The target is an H-type lectin domain-containing protein from an Acidobacteriota bacterium, and the binder is an antibody Fv, a VH paired with a VL, with each chain numbered sequentially from its first residue.

Target: MRIENGRYSAGEFHERWGLVEGGLSRKRIFTDKINFSGPFENPPKVLIAISGFDISDAGVSFRSSFDVQAAHITAEGFTVQFNAYEASRVRSLTVDWLAIGA

Starting Fv, our first parent: VH: QVQLKQSGAELVRPGASVKLSCKASGYTSTDDPTNWLKKRPGQGLEWIARILPKFGNIYYNENFKDKATLTAEKSSSNVYMQLSSLTSEDSAVYFCARLIVELTEEGIIDENVWGTGTTVTVSS VL: DIVMTQSQKFMSTSGGDRVSITCKTSQNVGKEVAWFQQKPGQSPKLLIYSASKRQTGVSDRFTGSGSGTEFIFTISYAQSEDLADYFCHQDYSYPLTFGAGTKLELK

A model of the two together, with the target as the first chain:
């Protein structure tokens, strides 16, 4: 059994960040790639959790809805994906992740 | 492929209720927003309501607040809209749709999905 | 309700020309306007969101511009596959609203 962990942060100063501005119809997505320090034998299980966030007033909806996921998990890495819903204004997110495999 | 499968055509009497379904297939997330829209001939689309099942958020157009009720069933990946106290004004094609989902450059998965529509006819 | 007005119900093209469709809003919506394409018998397809951002996989022949109360959708080199209905949508405030559409036809 091999365990690797890490922390990833991104926010409004990232060139591809699009989660500050948004309309009510929009699911907005930010992605980045996380590489493991070396390949697992097979794609591991990845657990991911928000450990910090910075949000601002969503205006007309008065609600902020957002989440994170680990997508496209391979032996070499995974895609961290941040989702912001409706008019949520997400300025930054920090996640902790844990990969468990062989 | 992501698809929103809608229930079949409905022929109903005035004063009755009908429950329309919208089932997501081809992906795992029932958590994404689902909108319901009304289309009558010669008119633009009317937005009825939106449900985001993951957080329990439901938003209604005030004009449909007493007409439509949205629910979701996680186990079946279904979203439902019940229309009550039907009149001839409710005869229309009803769509479920995601509307706007940004696609990532890494994934070419079309999440801008519209159902094919359910025709509701309220007979006099 | 925010009214979305597309003053042209129909537009004609001979092919290869530039086509521009205007959508005016009854109040300021910032940049929260999207443009959809719908061909007969098909579901709408998102082309432009946030006034000017092209959805992934959409041809660069399609562009959008504007902010506030006036928005323009442009096809830079119209082709036969572009014959469709085009409608604008605002998602700035509830209720969400749509334009009535502009039908692009062959001349």
């Amino acid at each position: 059994m091999r365990i690797e962990n890490g922390r990833y942060s991104a926010g409004e100063f990232h060139e591809r960040w699009g989660l500050v501005e948004g309309g009510l119809s929009r699911k907005r997505i930010f992605t980045d790639k996380i590489n493991f320090s070396g390949p697992f034998e097979n794609p591991p299980k990845v657990l991911i959790a928000i450990s910090g966030f910075d949000i601002s007033d969503a205006g007309v909806s008065f609600r902020s809805s957002f989440d994170v996921q680990a997508a496209h998990i391979t032996a070499e890495g995974f895609t961290v994906q941040f989702n912001a819903y409706e008019a949520s204004r997400v300025r930054s997110l920090t996640v902790d992740w844990l990969a468990i495999g062989a | 492929q992501v698809q929103l499968k809608q229930s079949g055509a409905e022929l109903v009497r005035p004063g009755a209720s009908v429950k329309l379904s919208c089932k997501a297939s081809g992906y795992t997330s029932t958590d994404d927003p689902t909108n319901w829209l009304k289309k009558r001939p010669g008119q633009g689309l009317e937005w009825i309501a939106r449900i985001l099942p993951k957080f329990g958020n439901i938003y209604y157009n005030e004009n449909f607040k007493d007409k439509a009720t949205l629910t979701a069933e996680k186990s079946s990946s279904n979203v439902y809209m019940q229309l009550s106290s039907l009149t001839s004004e409710d005869s229309a094609v009803y769509f479920c749709a995601r509307l706007i989902v940004e696609l990532t450059e890494e994934g070419i998965i079309d999440e801008n999905v519209w159902g094919t529509g359910t025709t509701v006819t309220v007979s006099s | 309700d925010i009214v979305m007005t597309q003053s042209q119900k129909f537009m004609s093209t001979s092919g290869g020309d530039r086509v521009s469709i205007t959508c005016k809003t009854s109040q300021n919506v910032g940049k929260e306007v999207a443009w959809f394409q719908q061909k007969p018998g098909q579901s709408p397809k998102l082309l432009i969101y946030s006034a000017s951002k092209r959805q992934t996989g959409v041809s660069d022949r399609f562009t959008g511009s504007g902010s506030g109360t006036e928005f323009i959708f442009t096809i830079s080199y119209a082709q036969s596959e572009d014959l469709a209905d085009y409608f604008c949508h605002q998602d700035y405030s509830y209720p969400l609203t749509f334009g009535a559409g502009t039908k692009l036809e062959l001349k």

Every structure and every binding effect you'll hear about is computed, not measured.

We begin on the VL, in CDR-L3, with S93→N: predicted binding goes up against the parent. S93 only grazes the target's L24. N93 packs against V60 instead, and I'd infer that the longer side chain simply reaches further. Elsewhere, E105 of the VH gains a salt bridge with the target's R16, while Y59 of the VH loses its hydrogen bond to R63. This variant becomes the parent.

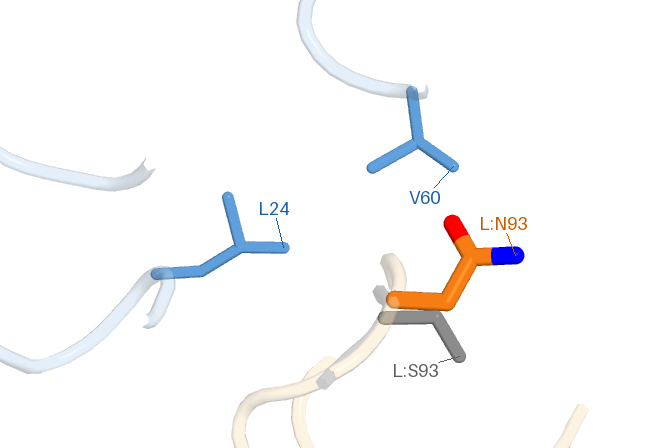
VL S93→N near the target's L24 and V60, with the old side chain in gray, the new one in orange and the target's residues in blue. Only one of the repeated predictions is pictured each time, with dashes for its possible hydrogen bonds; the text counts only contacts that most of the models share.

Next, two replacements in CDR-H2 of the VH: R50→Y/F55→G. For this variant, the predicted strength of binding shrinks. In the parent, R50 hydrogen-bonds to the backbone of the target's L24 and forms a salt bridge with E86. Y50 keeps a hydrogen bond to E86 but brings no positive charge to meet it, which may be part of the cost. F55 packs on S65 and Y85, and glycine has no side chain to do that. The two losses arrive together, so we can't divide the blame. The parent stays.

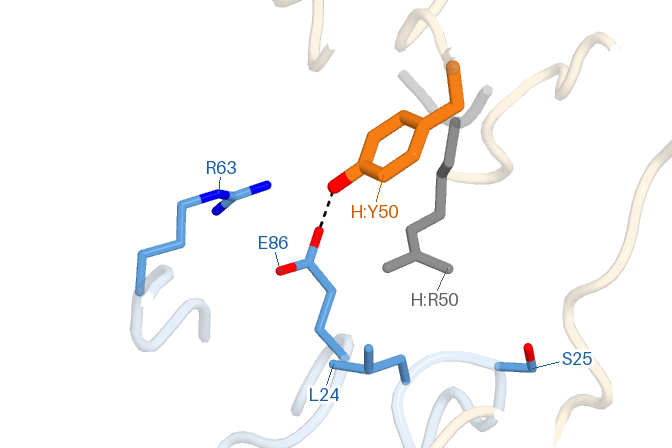
VH R50→Y near the target's L24, S25, R63 and E86.

Now one replacement in each chain: E111→R in CDR-H3 of the VH, and N93→S in CDR-L3 of the VL. Here the pair lowers predicted binding. S93 gives up the packing on V60 and goes back to grazing L24, as a shorter side chain might. Position 111 has no steady contact with the target, either as glutamate or as arginine. So is it the serine, the arginine or both? This round can't say, and the parent stays.

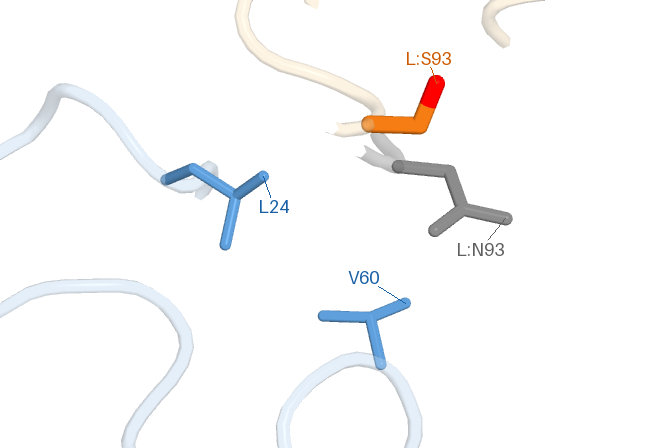
VL N93→S near the target's L24 and V60.

Back to CDR-H2 of the VH, with R50→P alone. The predicted affinity of this variant, set against the parent, comes out far behind. All of R50's contacts with L24 and E86 go, and P50 finds no steady contact to replace them. The likely reason is plain: proline's side chain has neither charge nor a polar group to offer E86. The pose also shifts, and the VH loses P33's packing on Y85, K54's on D67 and L99's on S25. We keep the parent.

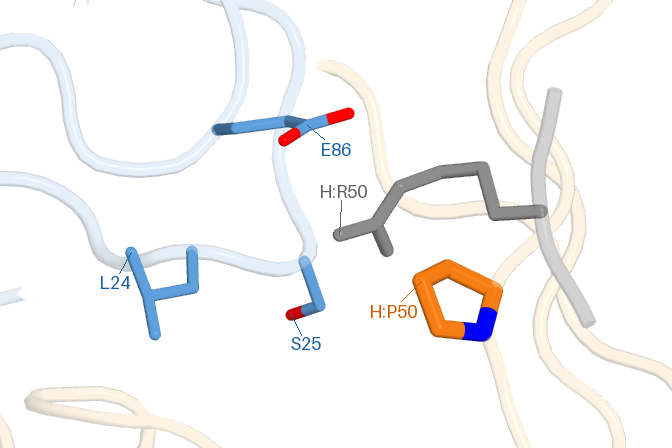
VH R50→P near the target's L24, S25 and E86.

Here is E111→R in the VH again, this time without a partner. The modelled interface is likely worse than the parent's. That helps us with the earlier pair, because the arginine is enough to lower the prediction by itself. Why it does so is less clear. Neither side chain steadily touches the target. V101 of the VH stops packing on K27, while E105 starts packing on R16, and those contacts don't explain the result. The parent stays.

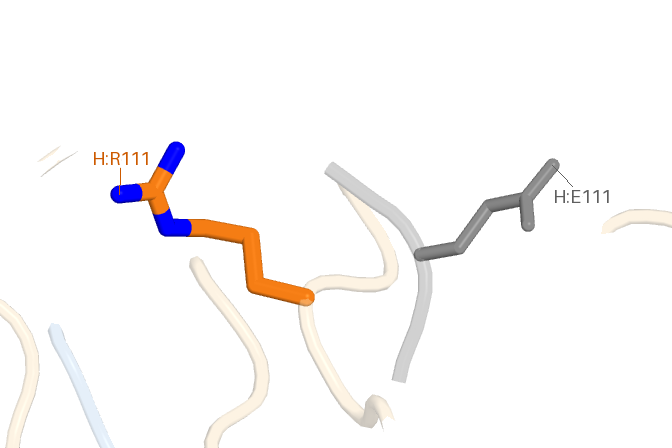
VH E111→R, with the old binder laid onto the new pose; no target residue is close enough to be drawn.

Two acids now lose their charge: D110→N in CDR-H3 of the VH, and E32→N in CDR-L1 of the VL. With both in place, predicted binding stays about level. D110 has a salt bridge with the target's K27, and N110 has no steady contact. E32 packs on G23 and pairs with R26, whereas N32 only brushes G22 and G23. Losing two charge pairs looks expensive on paper, yet the prediction hardly registers it, and the contacts don't tell us why. The parent is unchanged.

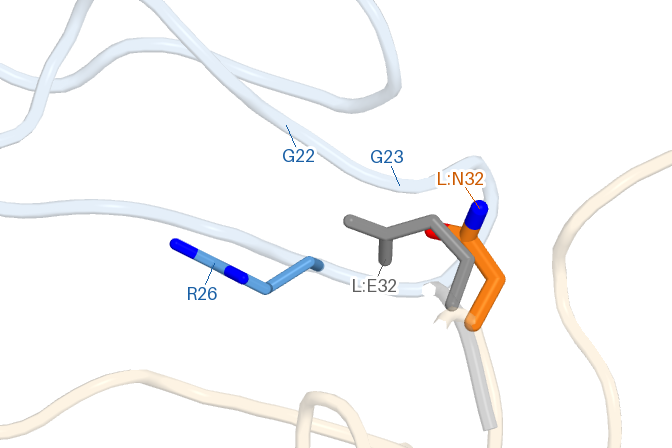
VL E32→N near the target's G22, G23 and R26.

At the same VL position, try E32→M: predicted binding is about flat against the parent. The salt bridge with R26 goes again, but M32 packs on both G22 and G23. Perhaps that nonpolar contact makes up for the lost charge. Several VH contacts also disappear, including the salt bridges from E105 to R16 and from D110 to K27, while K53 of the VL picks up one with E21. The parent stays.

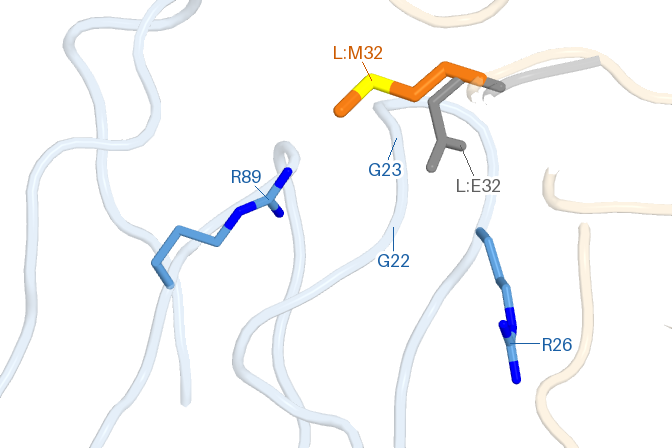
VL E32→M near the target's G22, G23, R26 and R89.

Two VH replacements come next: P33→L in CDR-H1 and L99→Y in CDR-H3. For this variant, the predicted strength of binding grows. P33 packs on Y85, while L33 packs on S25 and E86. L99 packs on S25, and Y99 covers both S25 and R26, where an aromatic ring may sit well beside arginine's positive charge. The pose shifts too. V101 now packs on I29 and L103 on T31, though D32 loses its salt bridge with K27. We can't say which replacement matters more, but the pair becomes the parent.

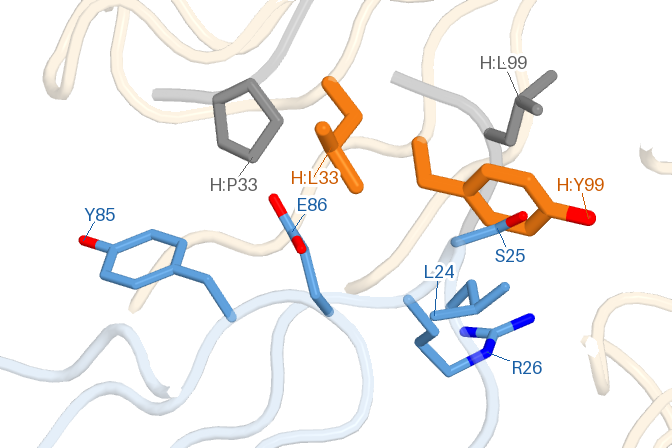
VH P33→L and L99→Y near the target's L24, S25, R26, Y85 and E86.

Now two tyrosines become arginines: Y59→R in CDR-H2 of the VH, and Y92→R in CDR-L3 of the VL. Together they keep predicted binding about steady. Y59 packs on and hydrogen-bonds to the target's R63. R59 barely reaches S61, and like charges facing each other may be why it leaves R63. Y92 packs on V60, and R92 makes only loose contact there. The weaker contacts don't show up as weaker predicted binding, so the parent stays.

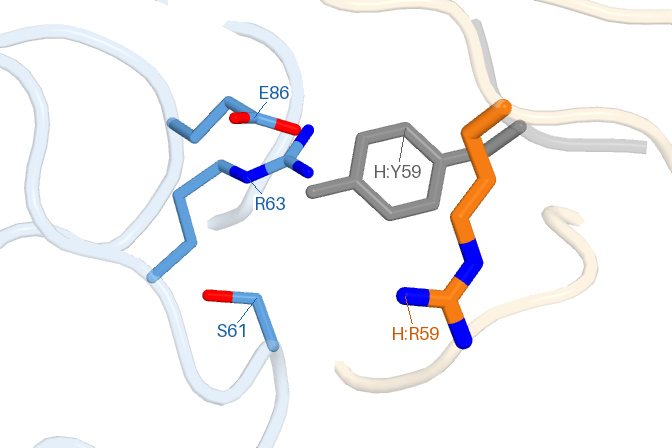
VH Y59→R near the target's S61, R63 and E86.

What about a larger aromatic at that VL position, Y92→W? Its predicted affinity, set against the parent, comes out about even. W92 grazes L24, V60 and R89 but loses the firm packing on V60, so extra size doesn't buy a better fit here. Over on the VH, Y59 lets go of R63. As in the previous round, position 92 tolerates the replacement without rewarding it. The parent stays.

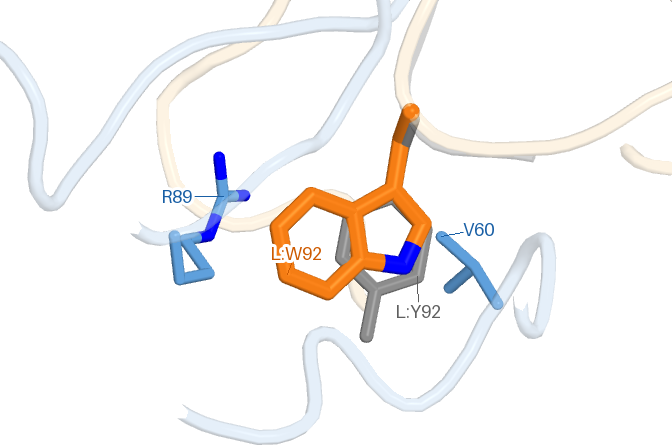
VL Y92→W near the target's V60 and R89.

The next pair is Y99→E in CDR-H3 of the VH and N93→S in CDR-L3 of the VL. The modelled interface is likely about equal to the parent's. E99 swaps the tyrosine's packing on S25 and R26 for packing on R26 plus a salt bridge, as we'd expect of opposite charges. S93 still packs on V60 in this pose. Around them, D32 and K54 of the VH regain contacts with K27 and D67, while Y59 loses R63. The changes may offset one another, and the parent stays.

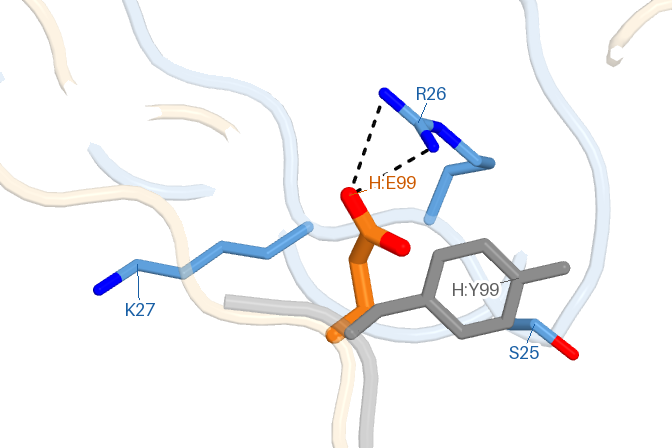
VH Y99→E near the target's S25, R26 and K27.

Staying in the VH, we take L52→F in CDR-H2 with N112→D in CDR-H3. With both in place, predicted binding rises. L52 and F52 both pack on the target's Y85, and phenylalanine may suit it better as one aromatic against another. Position 112 has no steady contact before or after. That makes F52 the easier one to credit, but the two were never separated. R50 also gains a hydrogen bond to S25, and Y99 gains one to R26. This is the new parent.

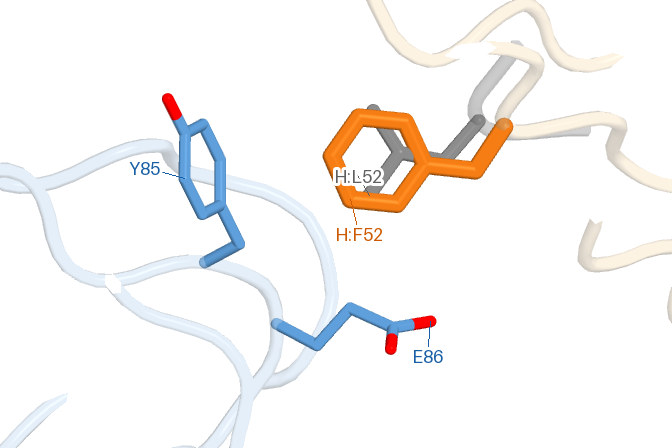
VH L52→F near the target's Y85 and E86.

Two more in the VH: R50→H in CDR-H2 and L103→S in CDR-H3. Predicted binding is far down against the parent. R50's hydrogen bonds to S25 and to the backbone of L24 vanish, and H50 barely touches L24 and E86. L103 packs on H72 and T79. S103 gives that up for hydrogen bonds with R16 and I29. My inference is that these polar contacts don't repay the lost greasy packing and the lost arginine, though the pair doesn't tell us which loss weighs more. The parent stays.

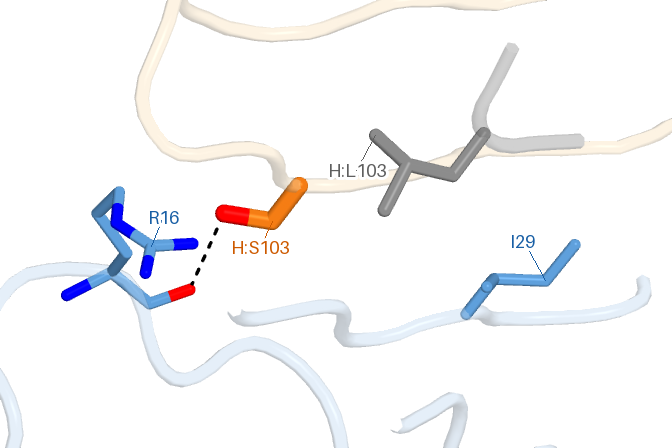
VH L103→S near the target's R16 and I29, with the old binder laid onto the new pose.

In CDR-L3 of the VL, consider D91→F. For this variant, the predicted strength of binding shrinks by a large margin. D91 is remarkably busy: its side chain hydrogen-bonds to S25 and to the backbone of L24 and S25, its own backbone bonds with L24's, and it packs on G23. F91 keeps only some packing on S25. A nonpolar ring can't replace an acid's hydrogen bonds, which is the likely reason. The parent stays.

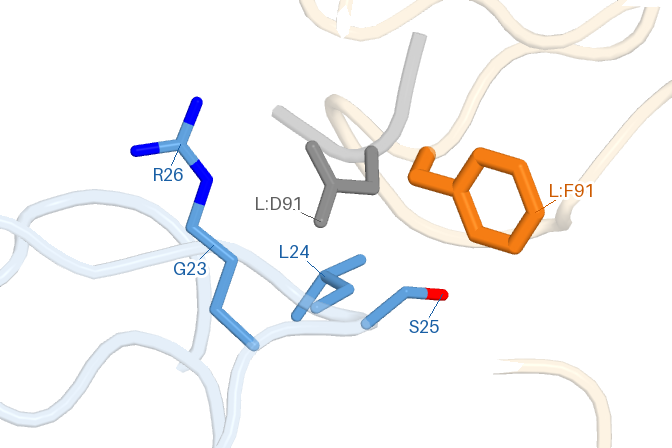
VL D91→F near the target's G23, L24, S25 and R26.

The same position returns as D91→S in the VL, joined by K54→E in CDR-H2 of the VH. Here the pair lowers predicted binding, again by a lot. S91 keeps the backbone pairing with L24 but loses the side chain's hydrogen bonds. K54 has a salt bridge with the target's D67 and packs on Y85, and E54 holds neither, presumably because acid repels acid. Both changes look costly, but their shares can't be separated. The parent stays.

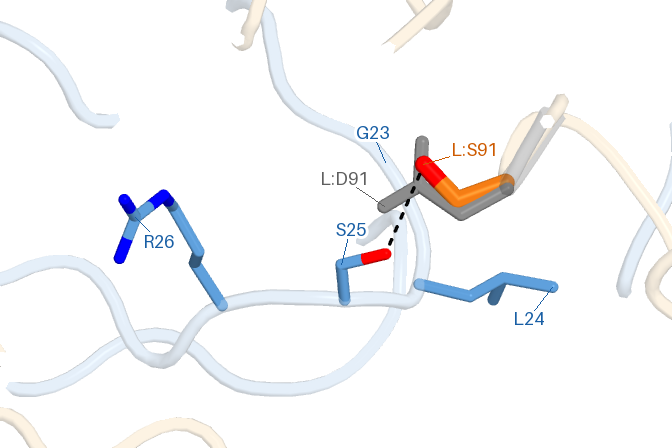
VL D91→S near the target's G23, L24, S25 and R26.

So what if position 54 of the VH loses its charge without reversing it? Take K54→Y. The predicted affinity, set against the parent, comes out about even. Y54 hydrogen-bonds to D67 and packs on both D67 and Y85. A neutral side chain that is both polar and aromatic seems able to stand in for lysine's charge. The parent stays.

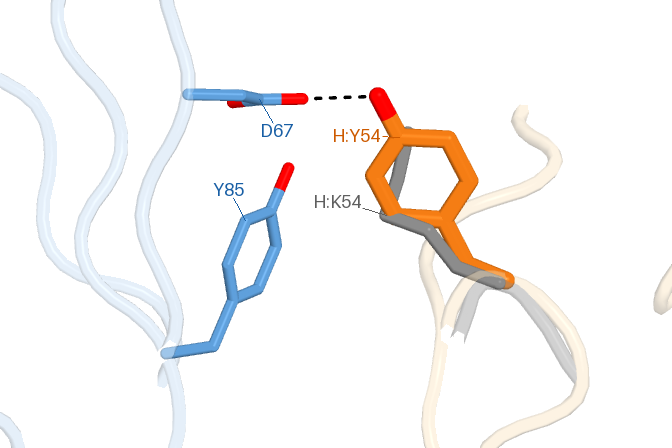
VH K54→Y near the target's D67 and Y85.

Now Y99→W in CDR-H3 of the VH, with Y94→M in CDR-L3 of the VL. The modelled interface is likely better than the parent's. W99 gives up a hydrogen bond to R26 but packs on S25 and R26, where its broad aromatic surface may help. M94 still packs on L24 without Y94's hydrogen bond to E86. F52 also reaches E86, and L103 packs on Q81. Credit belongs to the pair, which becomes the parent.

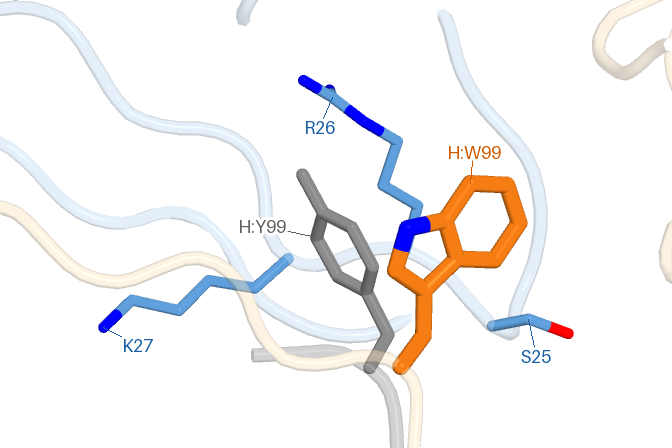
VH Y99→W near the target's S25, R26 and K27.

And that is where the run ends, so this last parent is the best design overall, predicted to bind far better than the start. It carries P33→L, L52→F, L99→W and N112→D in the VH, and S93→N and Y94→M in the VL.

Final Fv: VH: QVQLKQSGAELVRPGASVKLSCKASGYTSTDDLTNWLKKRPGQGLEWIARIFPKFGNIYYNENFKDKATLTAEKSSSNVYMQLSSLTSEDSAVYFCARWIVELTEEGIIDEDVWGTGTTVTVSS VL: DIVMTQSQKFMSTSGGDRVSITCKTSQNVGKEVAWFQQKPGQSPKLLIYSASKRQTGVSDRFTGSGSGTEFIFTISYAQSEDLADYFCHQDYNMPLTFGAGTKLELK

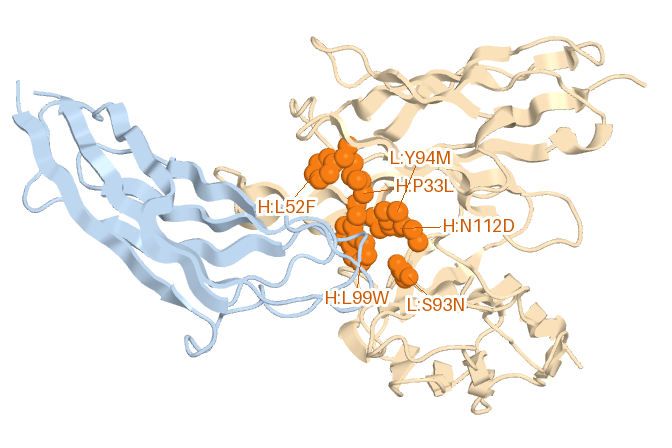
The whole final complex, with the target in pale blue, the binder in pale orange, and the side chains that differ from the start as orange spheres.

So what does this target want from a binder? The predictions favor an acid at VL 91, hydrogen-bonded to the L24–S25 stretch; both phenylalanine and serine there come with large predicted losses, although the serine had a partner. They favor arginine at VH 50, near L24 and E86. Proline alone is far worse, and tyrosine and histidine fare badly in pairs.

At VH 54, facing D67, lysine or tyrosine serves, while glutamate is best avoided, with the caution that it was tried only alongside a change at VL 91. Around Y85, an aromatic at VH 52 looks favorable, and so does keeping F55. Near R26, a large aromatic at VH 99 appears in both improved pairs, though glutamate held level in another. L103 probably wants to stay greasy. All of these rest on paired changes.

On the VL, N93 suits V60, while positions 32 and 92 look forgiving. Finally, avoid arginine at VH 111: it lowers the prediction even alone, and without touching the target, a reminder that contacts don't explain everything.